# Designing a minibinder for a response regulator receiver protein

A binder at this site has to cover exposed phenylalanine rings while living with the acidic, basic and polar groups around them. Burying the rings is generally favorable, but burying their polar neighbors takes away water that the binder must somehow replace. The target is a response regulator receiver protein from *Candidatus* Koribacter versatilis, and the binder is a 71-residue minibinder that meets it with two helices. All structures and binding effects here are computational predictions rather than laboratory measurements.

Target sequence: MCNRTNDQQNAASGRKIRVVLVDDFKAFRDFAAGALSAEAEIEVVAQAASGREGIEAVCAHMPDLVVLDIGLPDLCGIDVAHVVRKSAPQTRIVFLTQMSTPEVIAAAMETGAMAYVVKQNAHSDFLRAVRAALAGEQFVSNTLD

Starting binder sequence: MRNYEDLSKEEKREYDYLQRNVEYAFIYFKMLKDVIKEDPDDKPLNKRYRKNGETALEELKEALKQLKKFD

Modelled complex:
Amino acid sequence: MCNRTNDQQNAASGRKIRVVLVDDFKAFRDFAAGALSAEAEIEVVAQAASGREGIEAVCAHMPDLVVLDIGLPDLCGIDVAHVVRKSAPQTRIVFLTQMSTPEVIAAAMETGAMAYVVKQNAHSDFLRAVRAALAGEQFVSNTLD
Amino acid sequence: MRNYEDLSKEEKREYDYLQRNVEYAFIYFKMLKDVIKEDPDDKPLNKRYRKNGETALEELKEALKQLKKFD
Repeated sequence: MCNRTNDQQNAASGRKIRVVLVDDFKAFRDFAAGALSAEAEIEVVAQAASGREGIEAVCAHMPDLVVLDIGLPDLCGIDVAHVVRKSAPQTRIVFLTQMSTPEVIAAAMETGAMAYVVKQNAHSDFLRAVRAALAGEQFVSNTLD
Repeated sequence: MRNYEDLSKEEKREYDYLQRNVEYAFIYFKMLKDVIKEDPDDKPLNKRYRKNGETALEELKEALKQLKKFD
């Protein structure tokens, strides 16, 4: 810690962005957590491995942002997004998923999600998408084969 | 292996889930190949992604093992 007194005096202006991750595939969940941990202003407050657990975590934590897979084991992530929009309307939604058809992307973005990231491109797109969502801007990964 | 159409509702759900996990592991490996190519110096973030590759491999192995019950 620290010799940086400005950081302590600016604690109110340095409030962390609180994120919930919802993805049952551990390698991608750990990828997302690792990428976010490199951002000093972001904190992962919960991780969930199912749609139902994801809804519970969002309701319990009321995060600024939820990262959401569509292909969850119990629920479609688009349906989870609809529940999140109703239960936590201030929580912004970023999809991180392998699904890449135009129909699925359109349906996902109609939930009011801010971003759609395909997993194949997550290493380049994920943090860009998160930053865009937090700025109130939309981001959709390029899904060309 | 039994025909997918002869599986119970619960067996179909489990089979589909395990197949999806196989698919996700290969997607992760494709992404990891790009990460390694872009950062040959093995920076700390890249090292974390390689370790997550071990997790993806373990998830692949477990899914393939469990899929054998449908043989």

In the starting model, the binder's first helix runs from the target loops around Asp24 and Gly71, across Phe25 and Phe28, to His123. Its second helix lies along the target stretch from Phe25 to Gly34. Each variant is compared with the working design, meaning the best binder so far.

## Lysine in place of Asn52

Carrying lysine in place of Asn52, the binder is predicted to be severely impaired in binding relative to the working design. Asn52, on the second helix, rests against target Asp30. Lysine might be expected to pair with that acid, but the variant has no reliable bound structure. Its long, charged side chain may fit this spot poorly. Asparagine stays.

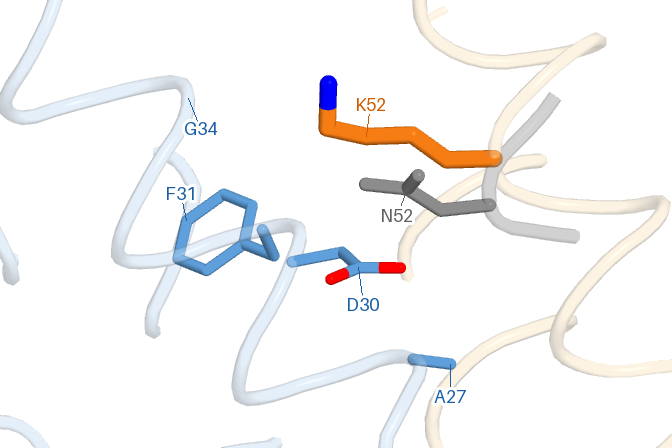
Lysine (orange) in place of Asn52 (gray), with target Ala27, Asp30, Phe31 and Gly34 (blue). These views use one predicted model apiece and draw its polar contacts as dashes; the text goes by what most predictions agree on, which may be fewer bonds.

## Phenylalanine in place of Tyr49

Applied to the working design, phenylalanine in place of Tyr49 is computed to be binding-neutral. Both rings lie against target Phe31 from the second helix. Phenylalanine also reaches target His123, while binder Met31 loses touch with Phe31. The hydroxyl appears dispensable in this setting, but removing it gains nothing, so tyrosine stays.

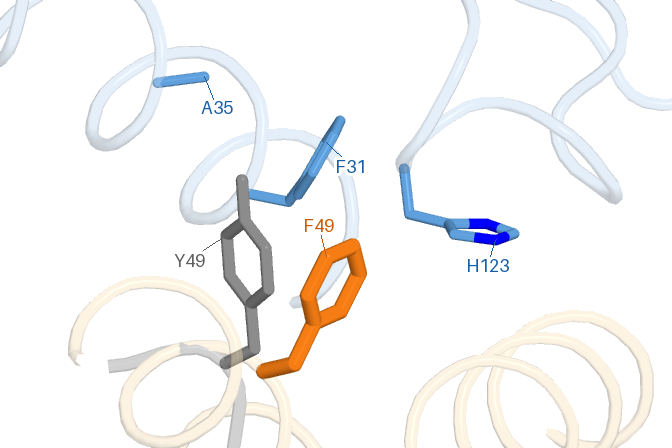
Phenylalanine in place of Tyr49, with target Phe31, Ala35 and His123.

## Lysine in place of Arg20

The predicted effect of lysine in place of Arg20, judged against the working design, is neutral. From the first helix, arginine forms a salt bridge with target Asp24 and a hydrogen bond to the backbone of target Gly71. Lysine, also long and positively charged, reproduces both, which probably explains the tie. Arginine is retained.

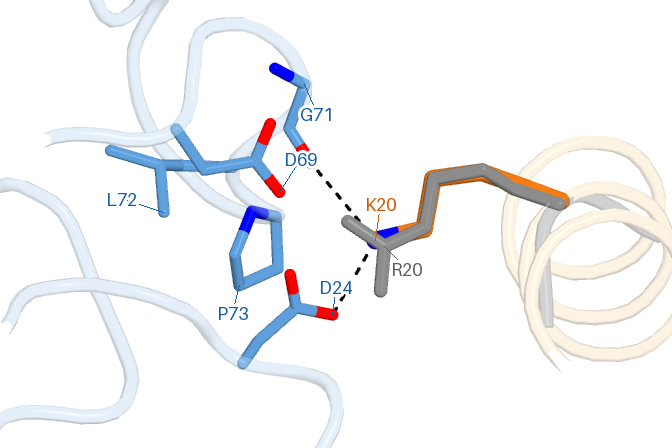
Lysine in place of Arg20, with target Asp24, Asp69, Gly71, Leu72 and Pro73.

## Phenylalanine in place of Arg20

With phenylalanine in place of Arg20, modelled binding is greatly impaired, and the binder cannot be placed on the target with confidence. A phenyl ring offers neither the charge nor the hydrogen bond donors of arginine and lysine. These acidic target loops seem to suit a flexible, polar side chain better than a rigid, oily one. The substitution is dropped.

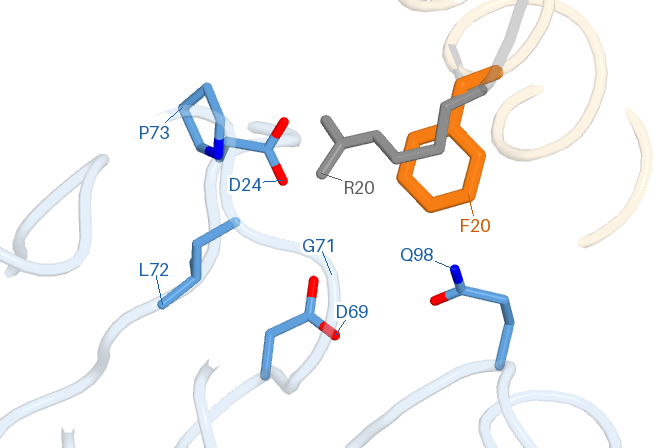
Phenylalanine in place of Arg20, with target Asp24, Asp69, Gly71, Leu72, Pro73 and Gln98.

## Tyrosine in place of Glu23

Tyrosine in place of Glu23 is predicted to be binding-neutral. Glutamate, on the first helix, only grazes target Gln98, whereas tyrosine settles against it. Extra contact with a polar loop residue at the rim of the site may simply be worth little. The working design keeps glutamate.

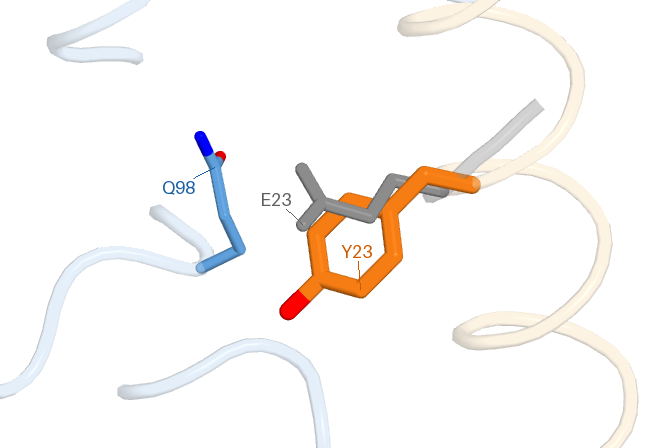
Tyrosine in place of Glu23, with target Gln98.

## Leucine in place of Ala25

The computed effect of leucine in place of Ala25 is a large reduction in binding. This first-helix alanine just brushes target Phe25, so a larger hydrophobic group looks like a way to close the gap. Yet the variant yields no dependable complex, leaving no contacts to explain the loss. Alanine stays.

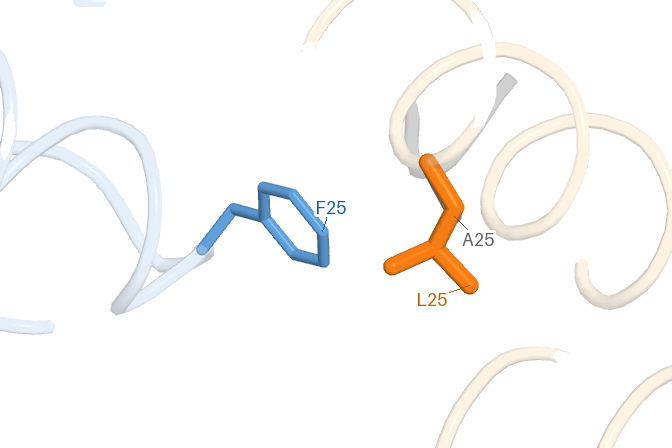
Leucine in place of Ala25, with target Phe25.

## Isoleucine in place of Glu59

Carrying isoleucine in place of Glu59, the binder is essentially unchanged in predicted binding. Glutamate, on the second helix, lies against target Phe25 and Lys26 and accepts a hydrogen bond from the Lys26 backbone. Isoleucine keeps only the Phe25 contact. Its hydrophobic surface may make up for the lost bond. Glutamate is retained.

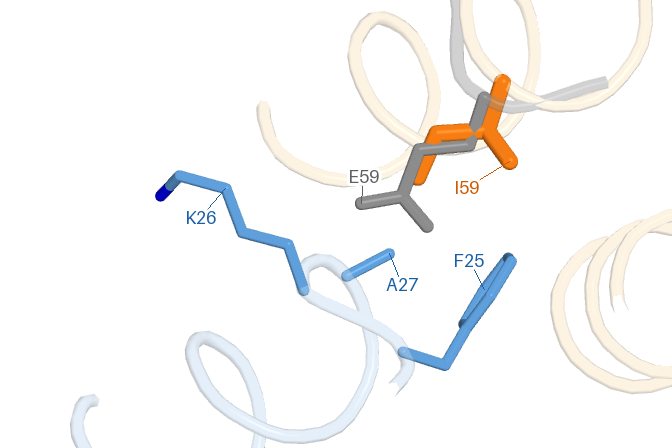
Isoleucine in place of Glu59, with target Phe25, Lys26 and Ala27.

## Serine in place of Ala56

Applied to the working design, serine in place of Ala56 strongly disfavors binding in the prediction. The alanine methyl sits against target Phe25 from the second helix, and with serine no convincing arrangement emerges. A hydroxyl beside the ring would probably lose water without finding a partner, and serine also supports helices less well. Alanine stays.

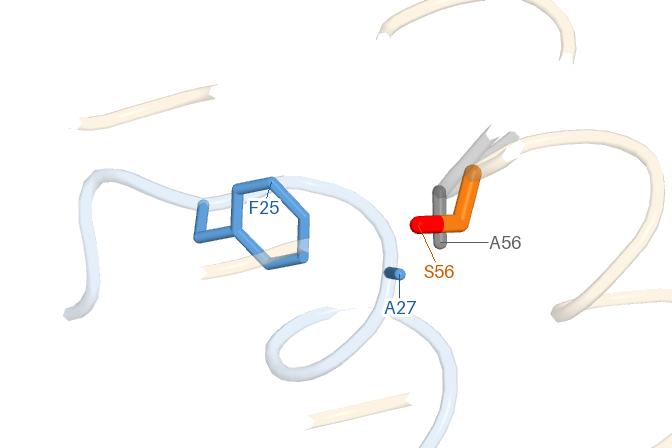
Serine in place of Ala56, with target Phe25 and Ala27.

## Phenylalanine in place of Glu59

The effect of phenylalanine in place of Glu59 is a steep reduction in predicted binding. The model no longer settles on a position for the binder. Losing glutamate's hydrogen bond is unlikely to be the whole cause, since isoleucine loses it too. The broad ring more plausibly fits badly beside target Phe25. The variant is set aside.

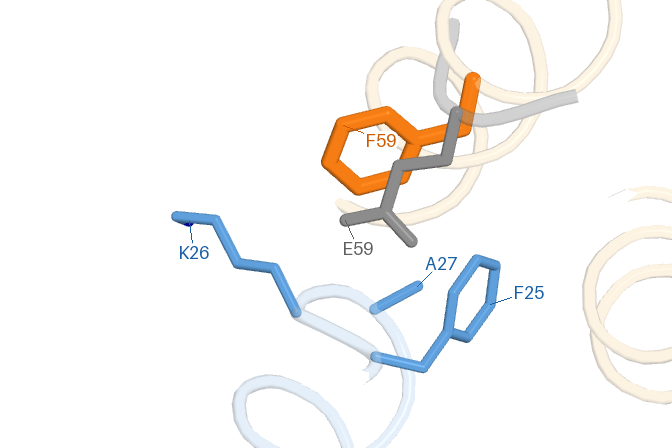
Phenylalanine in place of Glu59, with target Phe25, Lys26 and Ala27.

## Alanine in place of Leu18

Carrying alanine in place of Leu18, the binder is improved in predicted binding. Neither side chain at this first-helix position makes lasting contact with the target, so the interface does not explain the gain. An indirect effect on how the binder's helices sit together is possible. This variant becomes the working design.

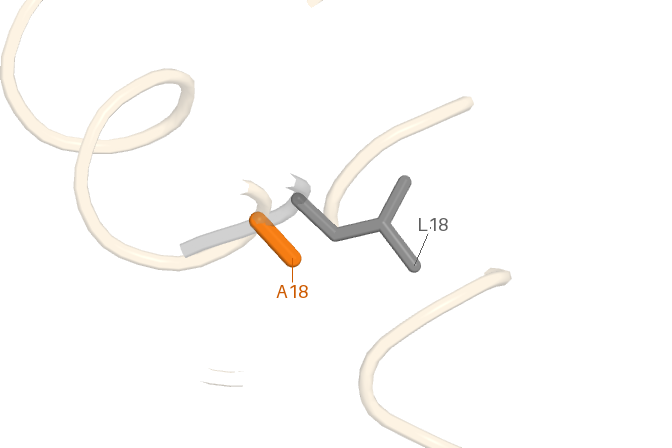
Alanine in place of Leu18, with no target residue close enough to be drawn.

## Aspartate in place of Tyr24

Applied to the working design, which now contains Ala18, aspartate in place of Tyr24 is predicted to favor binding strongly. Tyrosine, on the first helix, lies against target Phe25 and Gln98 and hydrogen-bonds to target Asp69. Aspartate keeps the Phe25 contact, hydrogen-bonds to Gln98 and forms a salt bridge with target Lys119. It also comes close to target Asp23 and Asp69, whose like charges should repel it.

The neighbors adjust as well. Binder Arg20 gives up its bonds to target Asp24 and Gly71, and its backbone now hydrogen-bonds to Gln98. Binder Ala25 closes onto target Phe25, while binder Met31 leaves target Ala122. The likely reading is that pairing with Lys119, together with the closer fit a short side chain allows, outweighs the repulsion. Aspartate is carried forward.

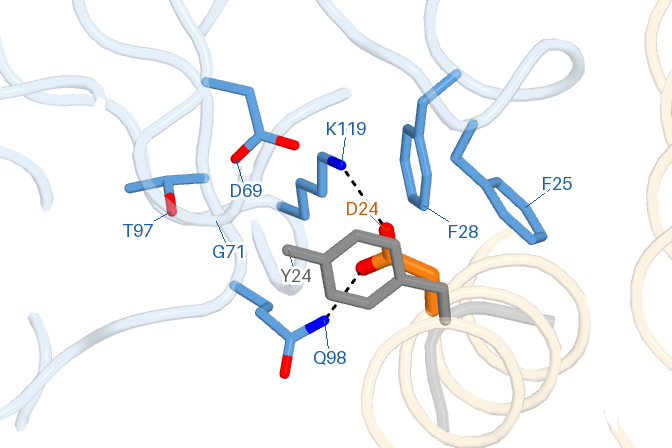
Aspartate in place of Tyr24, with target Phe25, Phe28, Asp69, Gly71, Thr97, Gln98 and Lys119.

## Phenylalanine in place of Ala25

Judged against the new working design, the computed effect of phenylalanine in place of Ala25 is neutral. Alanine now sits against target Phe25, while the much larger replacement hardly meets it. The ring may be accommodated by pointing elsewhere, adding nothing to the interface. Alanine is retained.

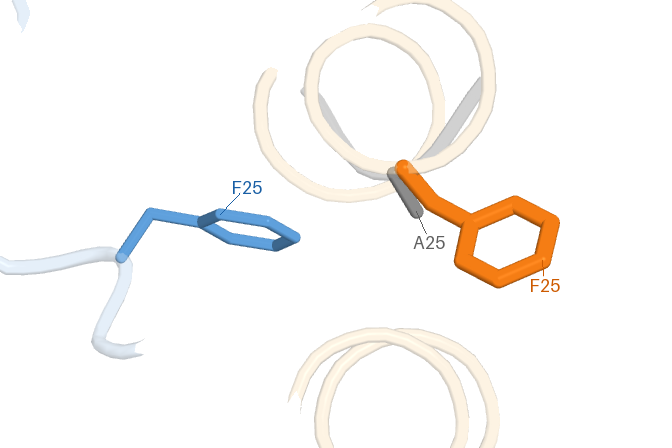
Phenylalanine in place of Ala25, with target Phe25.

## Tyrosine in place of Met31

Carrying tyrosine in place of Met31, the binder is heavily impaired in modelled binding. Methionine reaches from the first helix to target Phe28, Phe31 and His123. Tyrosine loses Phe28, and binder Tyr49 loses the packing and hydrogen bond it has by now formed with His123. A flexible chain apparently follows this aromatic surface better than a rigid ring does. Methionine stays.

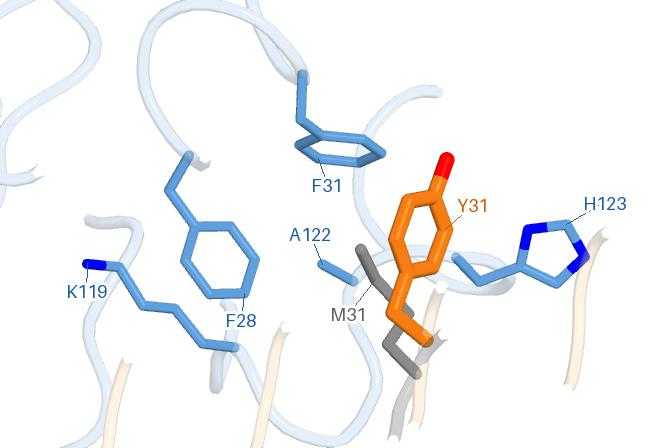
Tyrosine in place of Met31, with target Phe28, Phe31, Lys119, Ala122 and His123.

## Tryptophan in place of Glu59

Tryptophan in place of Glu59 is predicted to disfavor binding sharply. In the working design, glutamate hydrogen-bonds to the backbone of both target Lys26 and Ala27. Tryptophan lacks these bonds and lies against target Asp24 and Phe25. Binder Tyr28 gains contact with Phe25, but binder Asn21 and Ala25 lose it, and Tyr49 no longer packs against target His123. The bulky ring seems to unseat the surrounding interface, and it is not kept.

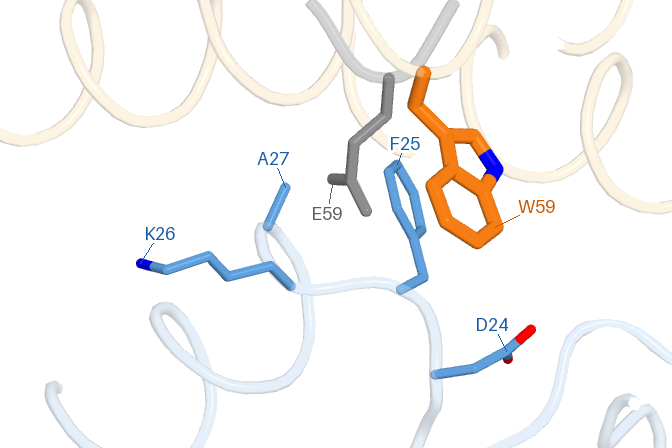
Tryptophan in place of Glu59, with target Asp24, Phe25, Lys26 and Ala27.

## Proline in place of Asn21

The effect of proline in place of Asn21 is a reduction in expected binding. Both residues touch target Phe25, but with proline the hydrogen bonds to target Gln98 from binder Asp24 and the Arg20 backbone disappear. Proline lacks a backbone amide hydrogen and probably distorts the first helix just where those bonds form. Asparagine stays.

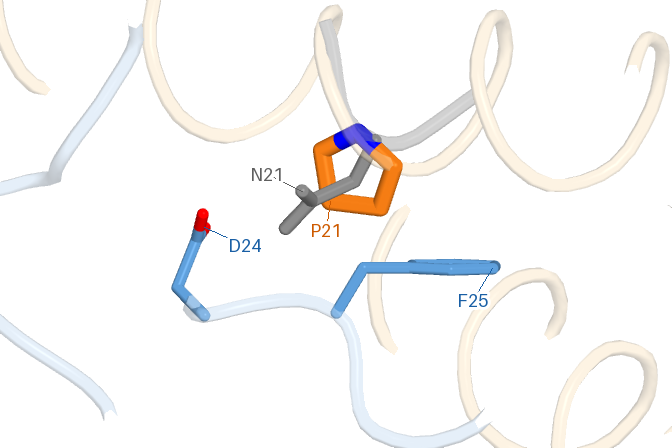
Proline in place of Asn21, with target Asp24 and Phe25.

## Leucine in place of Ala25, alongside Ala18 and Asp24

With leucine in place of Ala25 in the current working design, predicted binding is severely impaired. Alanine's contact with target Phe25 gives way, as before, to a complex too uncertain to interpret. Size alone cannot be the reason, because phenylalanine is tolerated here. Leucine's branched shape may be the difficulty, and alanine remains.

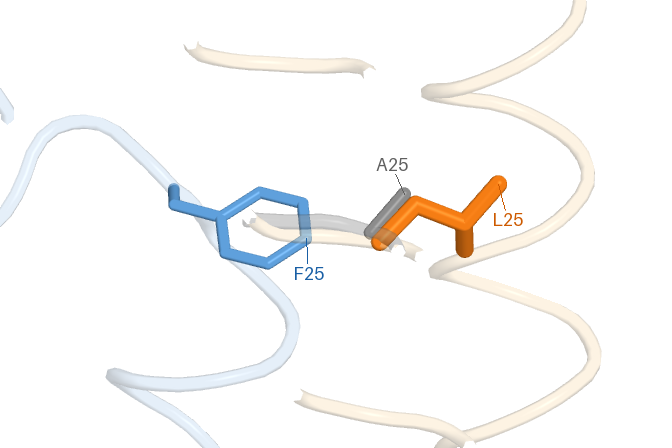
Leucine in place of Ala25, with target Phe25.

## Tyrosine in place of Glu59

Applied to the working design, tyrosine in place of Glu59 markedly disfavors computed binding. It trades glutamate's backbone hydrogen bonds for a bond to target Asp24, while still touching target Phe25. Binder Tyr28 gains contact with Phe25 and binder Glu38 bonds to target His123, but Asn21 loses Phe25 and Tyr49 loses its packing against His123. As with tryptophan, the new contacts seem not to repay the disturbance. Glutamate stays.

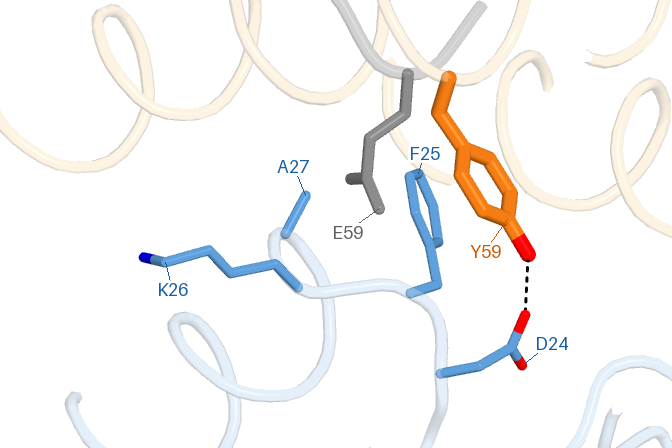
Tyrosine in place of Glu59, with target Asp24, Phe25, Lys26 and Ala27.

## Isoleucine in place of Asn52

The predicted effect of isoleucine in place of Asn52 is an improvement in binding. Isoleucine keeps asparagine's contact with target Asp30 and adds one with target Ala27, while binder Met31 regains target Ala122. Given the result with lysine, this position appears to reward compact, nonpolar packing despite the nearby acid. The substitution is carried forward.

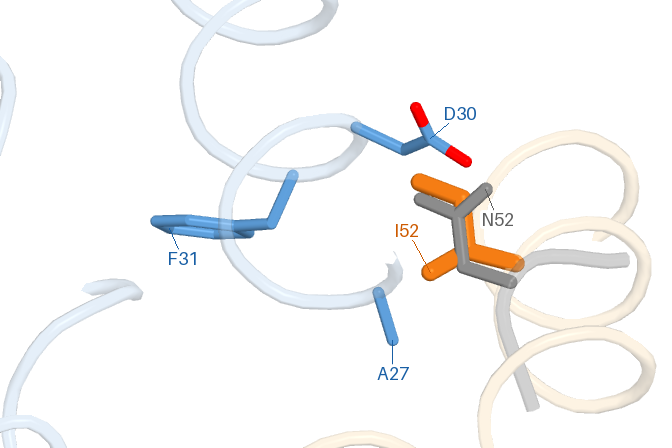
Isoleucine in place of Asn52, with target Ala27, Asp30 and Phe31.

## The final design

The best design overall carries alanine in place of Leu18, aspartate in place of Tyr24 and isoleucine in place of Asn52. Its interface is modelled with confidence, and it is predicted to bind far better than the starting binder.

Final binder sequence: MRNYEDLSKEEKREYDYAQRNVEDAFIYFKMLKDVIKEDPDDKPLNKRYRKIGETALEELKEALKQLKKFD

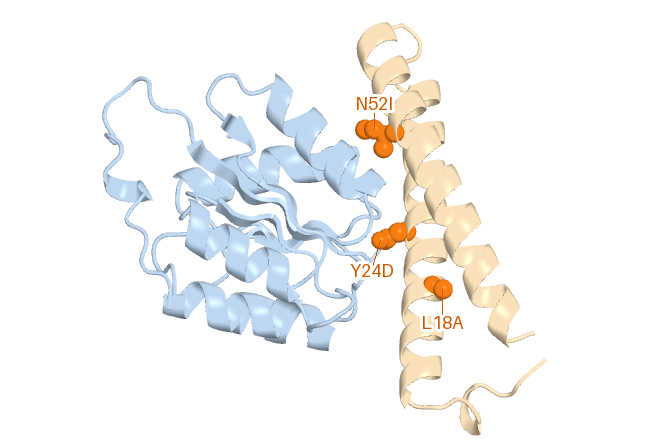
The final complex, with the target in pale blue, the binder in pale orange and the side chains that differ from the start as orange spheres.

## What this target wants from a binder

The predictions favor close, mostly nonpolar cover for the target's phenylalanines. Binder Asn21, Ala25, Ala56 and Glu59 surround target Phe25, while binder Ile27, Tyr28, Met31 and Tyr49 cover Phe28 and Phe31. Position 31 does better with flexible methionine than with tyrosine, position 56 with alanine than with serine, and position 49 accepts tyrosine or phenylalanine. Positions 27 and 28 are untested.

At the polar part of the site, the predictions favor a short acidic side chain at binder position 24, within reach of target Lys119 and Gln98, even with target aspartates nearby. Position 20 accepts arginine or lysine in the starting design. Position 52 prefers compact isoleucine against target Ala27, and position 59 takes glutamate or, in the starting design, isoleucine. Away from the interface, alanine is preferred to leucine at position 18.

The predictions argue against aromatic rings at binder positions 20, 31 and 59, leucine at 25, lysine at 52, serine at 56 and proline at 21. Added bulk and new contacts help little if they disturb the fit around target Phe25, Gln98 and His123.